Nanobody variants against a cyanobacterial GNAT-family acetyltransferase

Target, a GNAT-family acetyltransferase from Cyanophyceae (possibly a single domain of the protein): MQVTLASLEDLDEVSRLFDQYRVFYNQSSDLDAATKFLQERFQNQDSTVLIARDCDRVVGFTQLYPSFSSVSMKRVWILNDLFVDALYRKQGIAKLLMNAAEQSDLF

Starting nanobody (VHH), numbered sequentially along the chain: EVQLVESGGGVVQPGGSLRLSCVASRIDIEFRAMAWYRQTPGNQRDWLATINIVGRPNYADSVKGRFTVSRDNAKNTVYLQMNSLRPEDTALYYCRDAVDDYWGQGTLVTVSS

In silico complex, binder last:
Amino acid sequence: MQVTLASLEDLDEVSRLFDQYRVFYNQSSDLDAATKFLQERFQNQDSTVLIARDCDRVVGFTQLYPSFSSVSMKRVWILNDLFVDALYRKQGIAKLLMNAAEQSDLF
Amino acid sequence: EVQLVESGGGVVQPGGSLRLSCVASRIDIEFRAMAWYRQTPGNQRDWLATINIVGRPNYADSVKGRFTVSRDNAKNTVYLQMNSLRPEDTALYYCRDAVDDYWGQGTLVTVSS
């Protein structure tokens, strides 16, 4: 089980999970829209996505959005999404993703 | 052992209000979407509300405008404020961690005249 920074090579697998994540929030499944949204985030570099892999399969992700703190006059990253594939839950994957986000200097 | 413990259920008359609490232990809910469900005997659990990581709620149509979900991350607790209760709201109410699918044991709400 490894956590890595996602790139456009991961788009299809992350999009599958992102679509499932949106369905959990009571949205209709729309894989094409999910893929387009994520592709734009990757191309514009206006999100950071970490993924957990079990061998070749992406089994979880977290997405952070850039923001700013006016008081500190700094870019900050807001953890906005965390999702684990239903078949891989309760295996510590959410904790792995959170630990990786903390250690990656995104905060 | 991760636990979600619901409380605040009870018997109330139609039009009444109840506030449910869900206290989590051995997980930190701060970065997890949390949800409320309810179940009547012989039926599957029905989704009622979700509150995302940043505190933005989403509701099933059947409870929108009557129920309010909120979170207090400092207390590791999620709440469901239930107003204008109806007999059809009688059910066992469950809290769910949306990320790992931990569930509480449920708290019973009975709405009867």

All structures and binding outcomes described here are computational predictions, not measurements.

(1) Seemingly, the Phe31Ala variant's predicted affinity is about the same as that of the template, the leading design at each stage and initially the starting nanobody. In CDR1, Phe31 rests against target Leu79 and Met98, whereas alanine reaches only the methionine. The ring and its contact with Leu79 therefore appear dispensable, but removing them brings no advantage, and the template keeps Phe31.

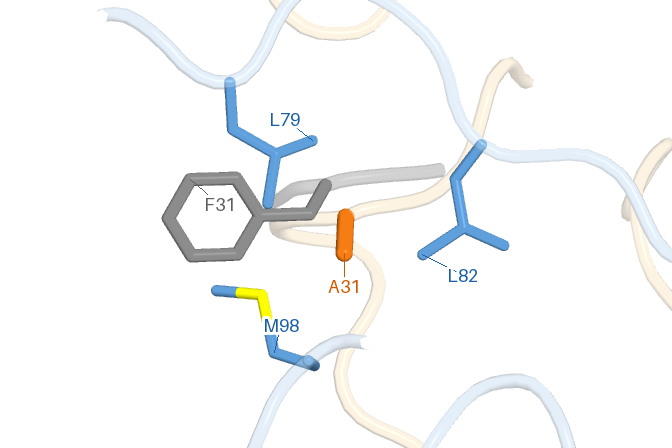
Phe31Ala near target Leu79, Leu82 and Met98, with the old side chain in gray, the new one in orange and target residues in blue. These views use one predicted model apiece and draw its polar contacts as dashes; the discussion ignores those that don't recur across predictions.

(2) Introducing Val99Leu into the binder sharply lowers its predicted affinity. Val99, in CDR3, lies against the target's strand residues Leu82 and Val84, and its backbone forms a hydrogen bond with target Arg89. The leucine variant cannot be placed reliably on the target. Leucine is also hydrophobic but is longer and branches farther from the backbone, which suggests that the site selects for shape as well as nonpolar character. Val99 stays.

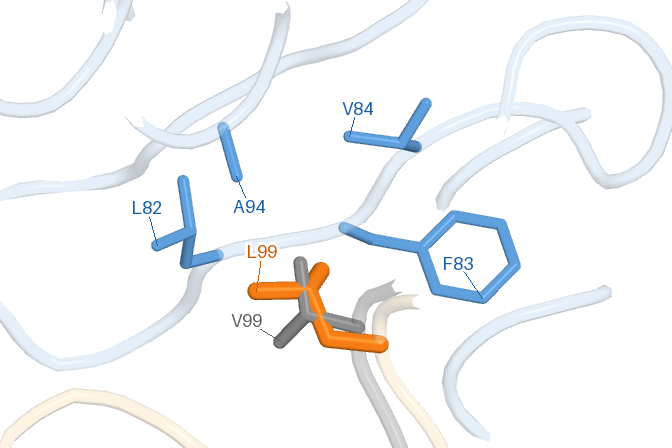
Val99Leu beside target Leu82, Phe83, Val84 and Ala94.

(3) Predicted affinity following Asn52Asp turns out essentially unchanged. Asparagine and aspartate are nearly identical in shape, and either one at this CDR2 position contacts target Tyr25. Elsewhere, binder Arg56 gains a hydrogen bond to target Asn80. Neither that bond nor the added negative charge yields a net benefit, so the mutation is not carried forward.

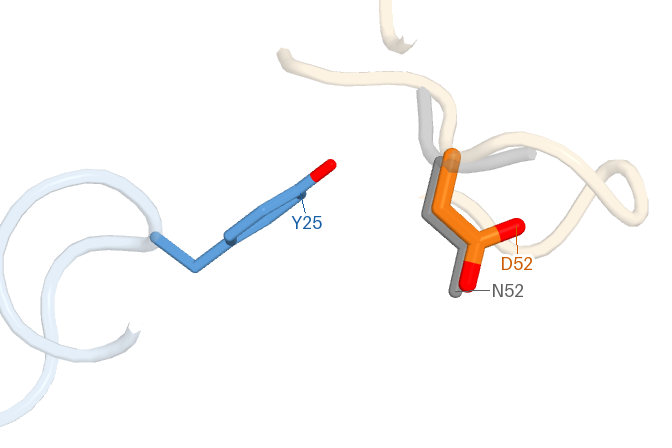
Asn52Asp next to target Tyr25.

(4) Modelled binding with Ile53Thr holds. Ile53, in CDR2, sits against Leu79 and Asp81 on a target strand, while threonine instead forms hydrogen bonds to the backbone of target Leu79 and Asn80. This patch offers both side-chain surface and accessible backbone, and the polar contacts plausibly make up for the lost packing. The template retains isoleucine.

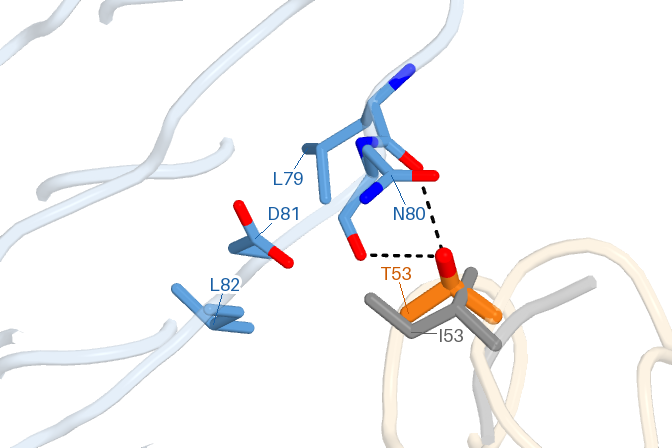
Ile53Thr alongside target Leu79, Asn80, Asp81 and Leu82.

(5) The Arg32Tyr variant's computed affinity is far lower than the template's. Arg32, in CDR1, only grazes Ala94 on a target helix, and the tyrosine variant has no dependable binding geometry. So slight a contact does not explain so large a loss. A rigid ring may fit poorly where a flexible, charged chain was accommodated, or the arginine may support the binder's own loops. Arg32 is kept.

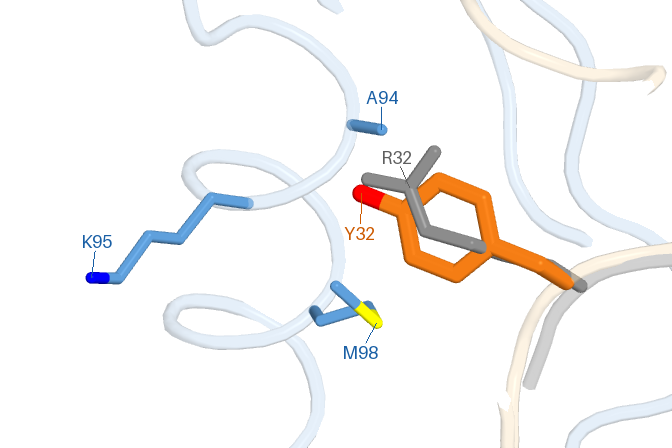
Arg32Tyr near target Ala94, Lys95 and Met98.

(6) Introducing Ala98Ser into the binder lowers its predicted affinity. The methyl group of binder Ala98, in CDR3, meets the ring of Phe24 on a target helix. With serine, the position of the nanobody becomes uncertain. A hydroxyl group is costly to bury without a hydrogen-bonding partner, so the likely reading is that this aromatic surface prefers a nonpolar neighbor. The variant is set aside.

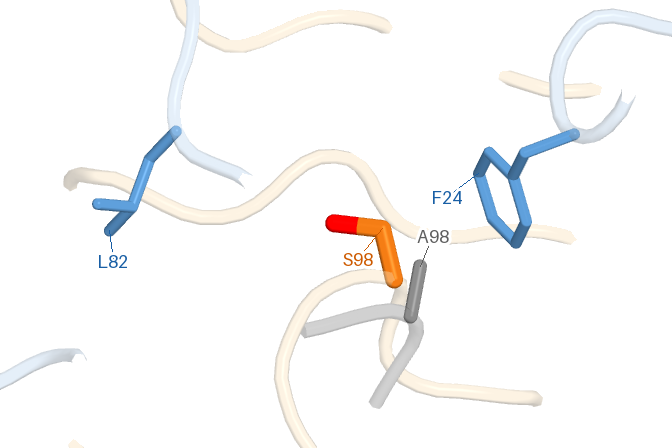
Ala98Ser beside target Phe24 and Leu82.

(7) Computed affinity following Ala98Leu turns out about level with the template's. Although larger than alanine, leucine makes only glancing contact with target Phe24 and Arg89, and binder Arg96 loses its own contact with Phe24. A bigger nonpolar residue is thus tolerated here, but the branched chain apparently does not settle well against the ring. The template is unchanged.

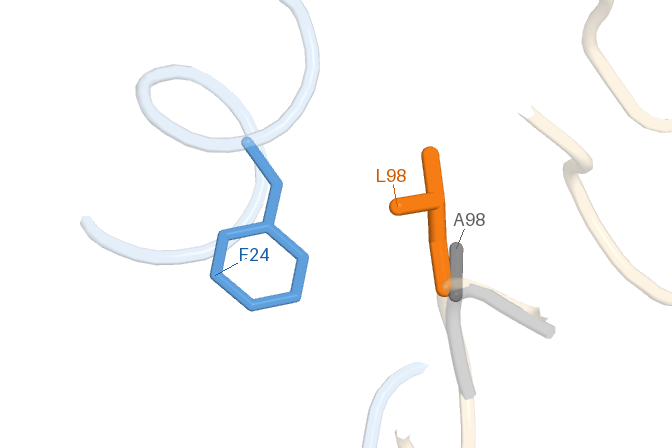
Ala98Leu next to target Phe24.

(8) Predicted binding with Asp101Ser worsens markedly. Asp101, in CDR3, lies against Arg89 in a target loop and forms a salt bridge with it. Serine is shorter and uncharged, and no trustworthy complex emerges for the variant. The carboxylate may matter both as a partner for Arg89 and as a counterweight to binder Arg96, which brings a second positive charge close to that residue. Asp101 remains.

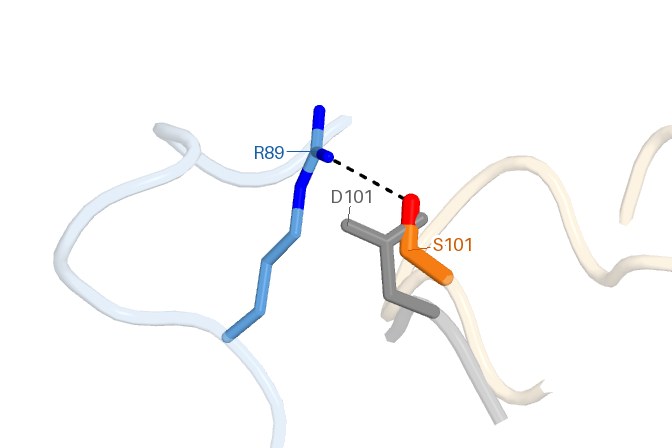
Asp101Ser beside target Arg89.

(9) Seemingly, the Val99Thr variant's modelled affinity is lower than the template's. Threonine preserves the branched shape of valine but presents a hydroxyl in place of a methyl group where the template meets target Leu82 and Val84. The resulting binding mode is poorly defined. Together with the leucine variant, this suggests that position 99 needs a side chain that is both compact and nonpolar, and valine is again retained.

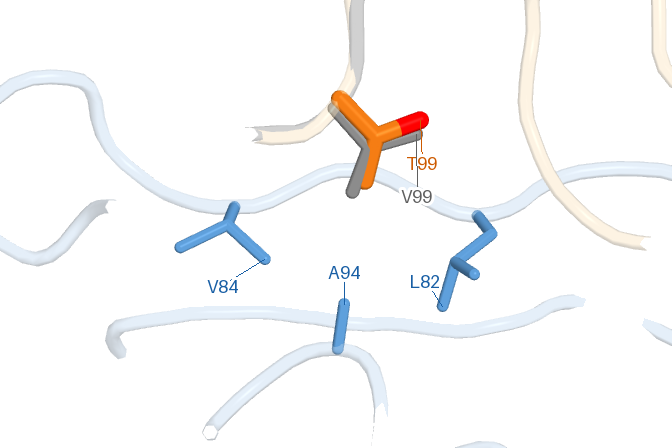
Val99Thr near target Leu82, Val84 and Ala94.

(10) Introducing Ala33Leu into the binder keeps its predicted affinity about the same. Ala33, in CDR1, contacts target Tyr25, and leucine extends that contact to the adjacent Phe24. There is evidently room for more hydrocarbon beside this aromatic pair, although the wider contact alone brings no gain. The mutation is not adopted.

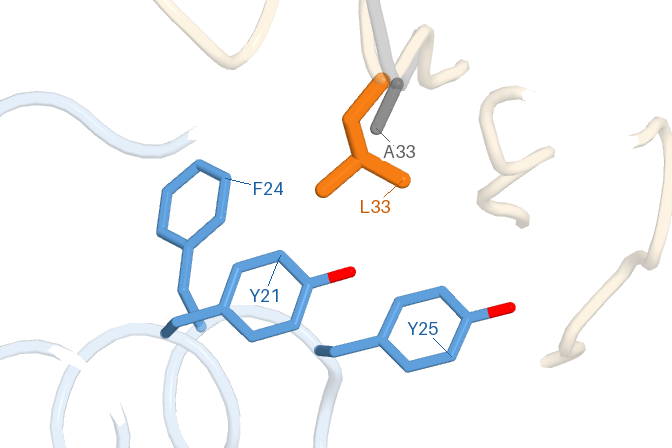
Ala33Leu among target Tyr21, Phe24 and Tyr25.

(11) Expected affinity following Arg96Gly turns out much lower. Arg96, in CDR3, leans on target Phe24 while sitting near the like charge of target Arg89. Glycine removes any repulsion, yet leaves the complex without a reliable arrangement. Because the Ala98Leu variant loses the contact between Arg96 and Phe24 at no net cost, that contact is probably not the whole explanation. Glycine may also make CDR3 too flexible. The template keeps its arginine.

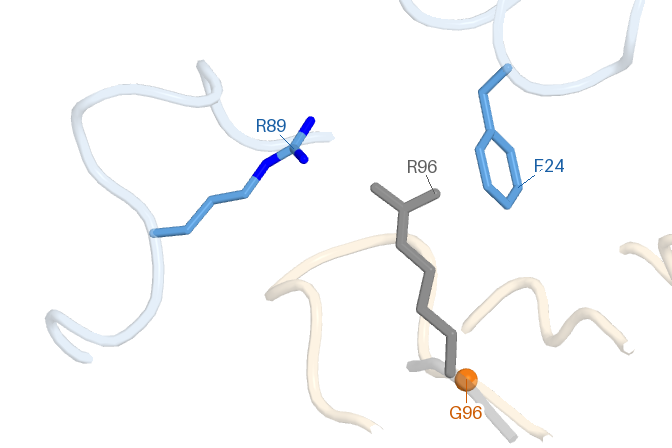
Arg96Gly near target Phe24 and Arg89.

(12) Modelled binding with Asp100Tyr worsens severely. Asp100, in CDR3, nestles against Lys90 in the target loop and forms a hydrogen bond to its backbone. Where the tyrosine variant would sit cannot be established. A short carboxylate is well suited to approaching the backbone of a basic loop, and a large neutral ring probably cannot reproduce that geometry. Asp100 is preserved.

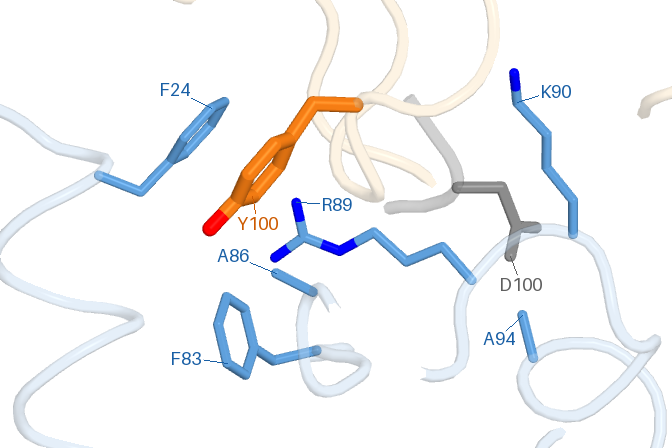
Asp100Tyr, superposed on the template's pose, with target Phe24, Phe83, Ala86, Arg89, Lys90 and Ala94.

(13) The Ala98Met variant's predicted affinity is higher than the template's. Where alanine meets only target Phe24, methionine lies against both Phe24 and Tyr25. The gain comes even though binder Asn52 loses contact with Tyr25 and binder Asn58 loses its hydrogen bond to the Tyr25 backbone. A flexible, unbranched chain with a polarizable sulfur suits aromatic rings, which may explain why methionine helps where polar serine hurts and branched leucine is neutral. This variant becomes the template.

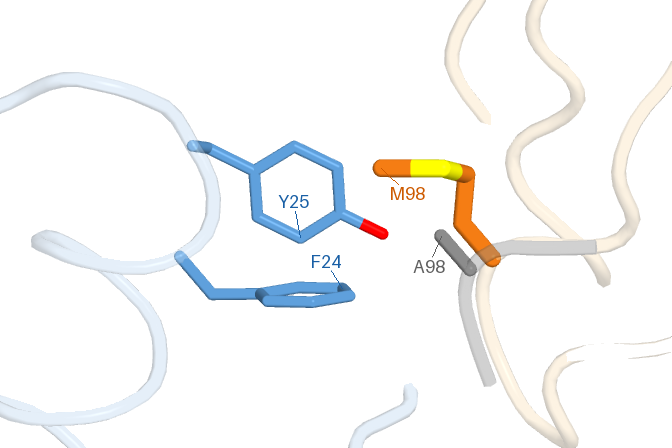
Ala98Met beside target Phe24 and Tyr25.

(14) Introducing Asp100His into the binder greatly lowers its computed affinity. Aspartate again provides the contact with target Lys90 and the hydrogen bond to its backbone, while the histidine variant finds no convincing placement. Histidine is smaller than tyrosine and can form hydrogen bonds, but it too is a ring without negative charge. Both results point to a need for aspartate's small size, its charge or both. The template remains the Ala98Met design.

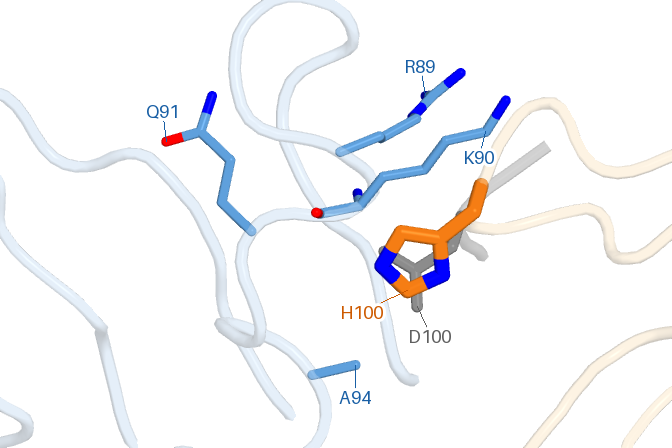
Asp100His, superposed on the template's pose, with target Arg89, Lys90, Gln91 and Ala94.

(15) Predicted affinity following Val54Pro turns out higher. Val54, in CDR2, merely brushes target Ile78 and Leu79. Proline makes firmer contact with Asn80 on the same strand, and the neighboring binder residue Ile53 gains a hydrophobic contact with target Leu82. Proline restricts backbone rotation and may hold CDR2 in a shape that follows the strand more closely. The mutation joins Ala98Met in the template.

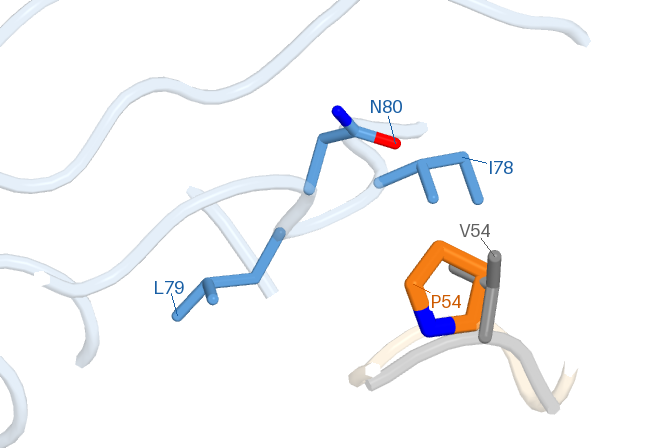
Val54Pro alongside target Ile78, Leu79 and Asn80.

(16) Modelled binding with Thr50Tyr improves. In the starting design, Thr50 of CDR2 contacts target Phe24 and Tyr25, but in the present template it scarcely reaches Tyr25. The longer tyrosine side chain restores close contact with that residue, and packing between the two aromatic side chains plausibly accounts for the gain. The salt bridge from binder Asp101 to target Arg89 is lost at the same time, without cancelling the benefit. Thr50Tyr is carried forward.

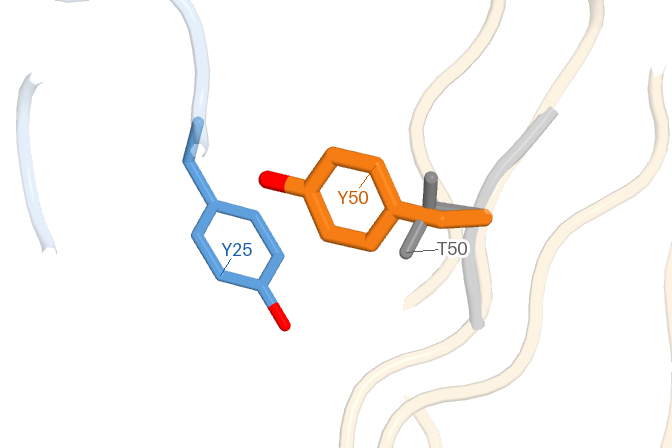
Thr50Tyr next to target Tyr25.

(17) Seemingly, the Asp101Tyr variant's predicted affinity is far below the template's. At this stage Asp101 has only marginal contact with target Arg89 and Lys90, yet replacing it leaves the nanobody with no credible position on the target. Loss of a salt bridge cannot be the cause, since this template already lacks it. As both small serine and bulky tyrosine are heavily penalized, the aspartate may contribute general charge complementarity or help shape CDR3. It stays in place.

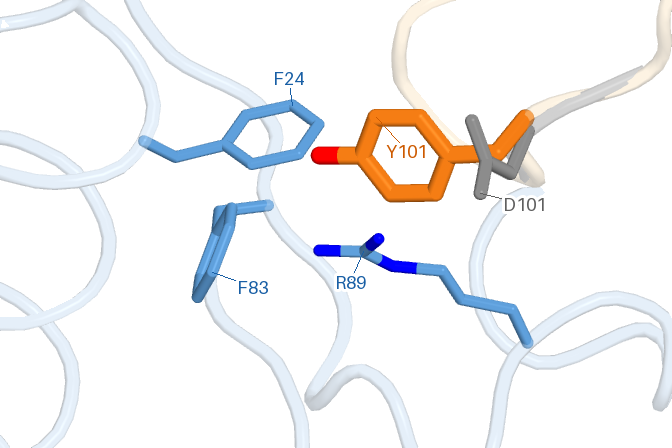
Asp101Tyr, superposed on the template's pose, with target Phe24, Phe83 and Arg89.

(18) Introducing Ala33Val into the binder raises its predicted affinity. Valine, like alanine, contacts target Tyr25, and the listed partners change only elsewhere. Binder Asp101 regains its close contact and salt bridge with target Arg89 and adds a backbone hydrogen bond to target Lys90. Meanwhile, binder Phe31 parts from target Leu79 and Phe107, and binder Ile53 from target Asp81. The compact valine may reseat the nanobody slightly in favor of CDR3. Leucine was neutral here, but on an earlier template, so the two are not strictly comparable. Ala33Val enters the template.

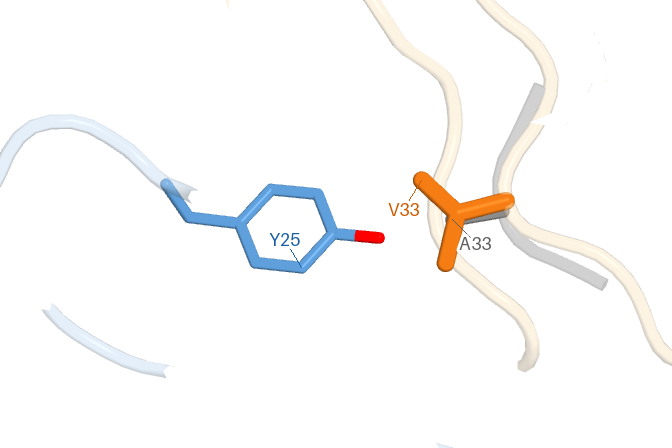
Ala33Val beside target Tyr25.

(19) Computed affinity following Tyr102Asn turns out lower. Tyr102, in CDR3, rests against target Lys90, which asparagine hardly reaches, and binder Asp100 also loses its packing against that lysine. An aromatic ring offers a broad surface to the long lysine side chain and may keep it positioned for Asp100, a role that a small amide seems unable to fill. The template keeps Tyr102.

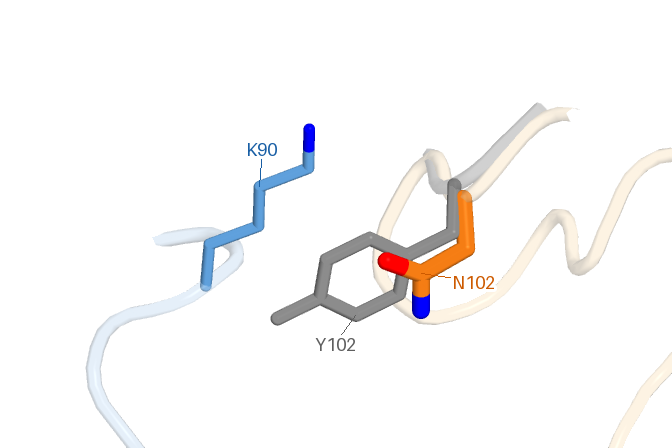
Tyr102Asn next to target Lys90.

The best design overall is that of variant 18, which combines Ala33Val, Thr50Tyr, Val54Pro and Ala98Met. It is predicted to bind far better than the starting nanobody, and its interface is modelled with confidence.

Final sequence: EVQLVESGGGVVQPGGSLRLSCVASRIDIEFRVMAWYRQTPGNQRDWLAYINIPGRPNYADSVKGRFTVSRDNAKNTVYLQMNSLRPEDTALYYCRDMVDDYWGQGTLVTVSS

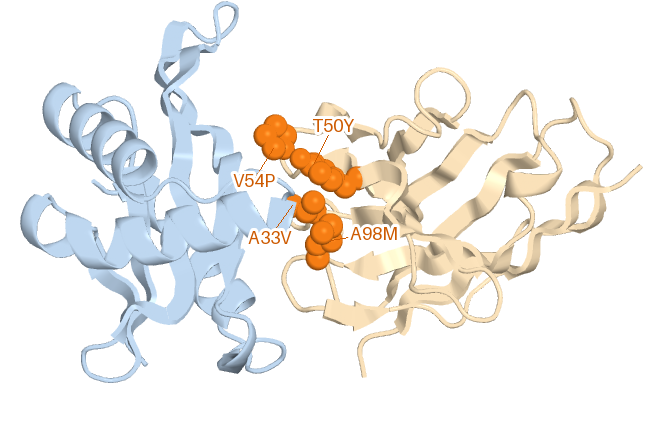
The whole final complex, with the target in pale blue, the binder in pale orange and the side chains that differ from the start as orange spheres.

The predictions favor a binder that engages three parts of this target. At the helical pair Phe24 and Tyr25, they favor nonpolar and aromatic side chains from the binder: a flexible methionine at position 98 spanning both rings, with tyrosine at 50 and valine at 33 against Tyr25. Binder Arg96 also contacts Phe24 and is best retained despite its proximity to target Arg89. Along the strand from Leu79 to Leu82, they favor a compact, hydrophobic valine at binder position 99 against Leu82 and a proline at 54 against Asn80, with isoleucine at 53 contacting both leucines. At the basic loop residues Arg89 and Lys90, they favor aspartates at binder positions 100 and 101, followed by an aromatic residue at 102 to cover the lysine.

Binder positions 31, 52 and 53 each tolerate the substitution tried on the starting design, whereas CDR3 is much less forgiving. The predictions argue against hydroxyl side chains at binder positions 98 and 99, a longer side chain at 99, glycine at 96, uncharged replacements for Asp100 or Asp101, and a small polar residue at 102. They also disfavor tyrosine in place of binder Arg32, however little that arginine appears to touch the target.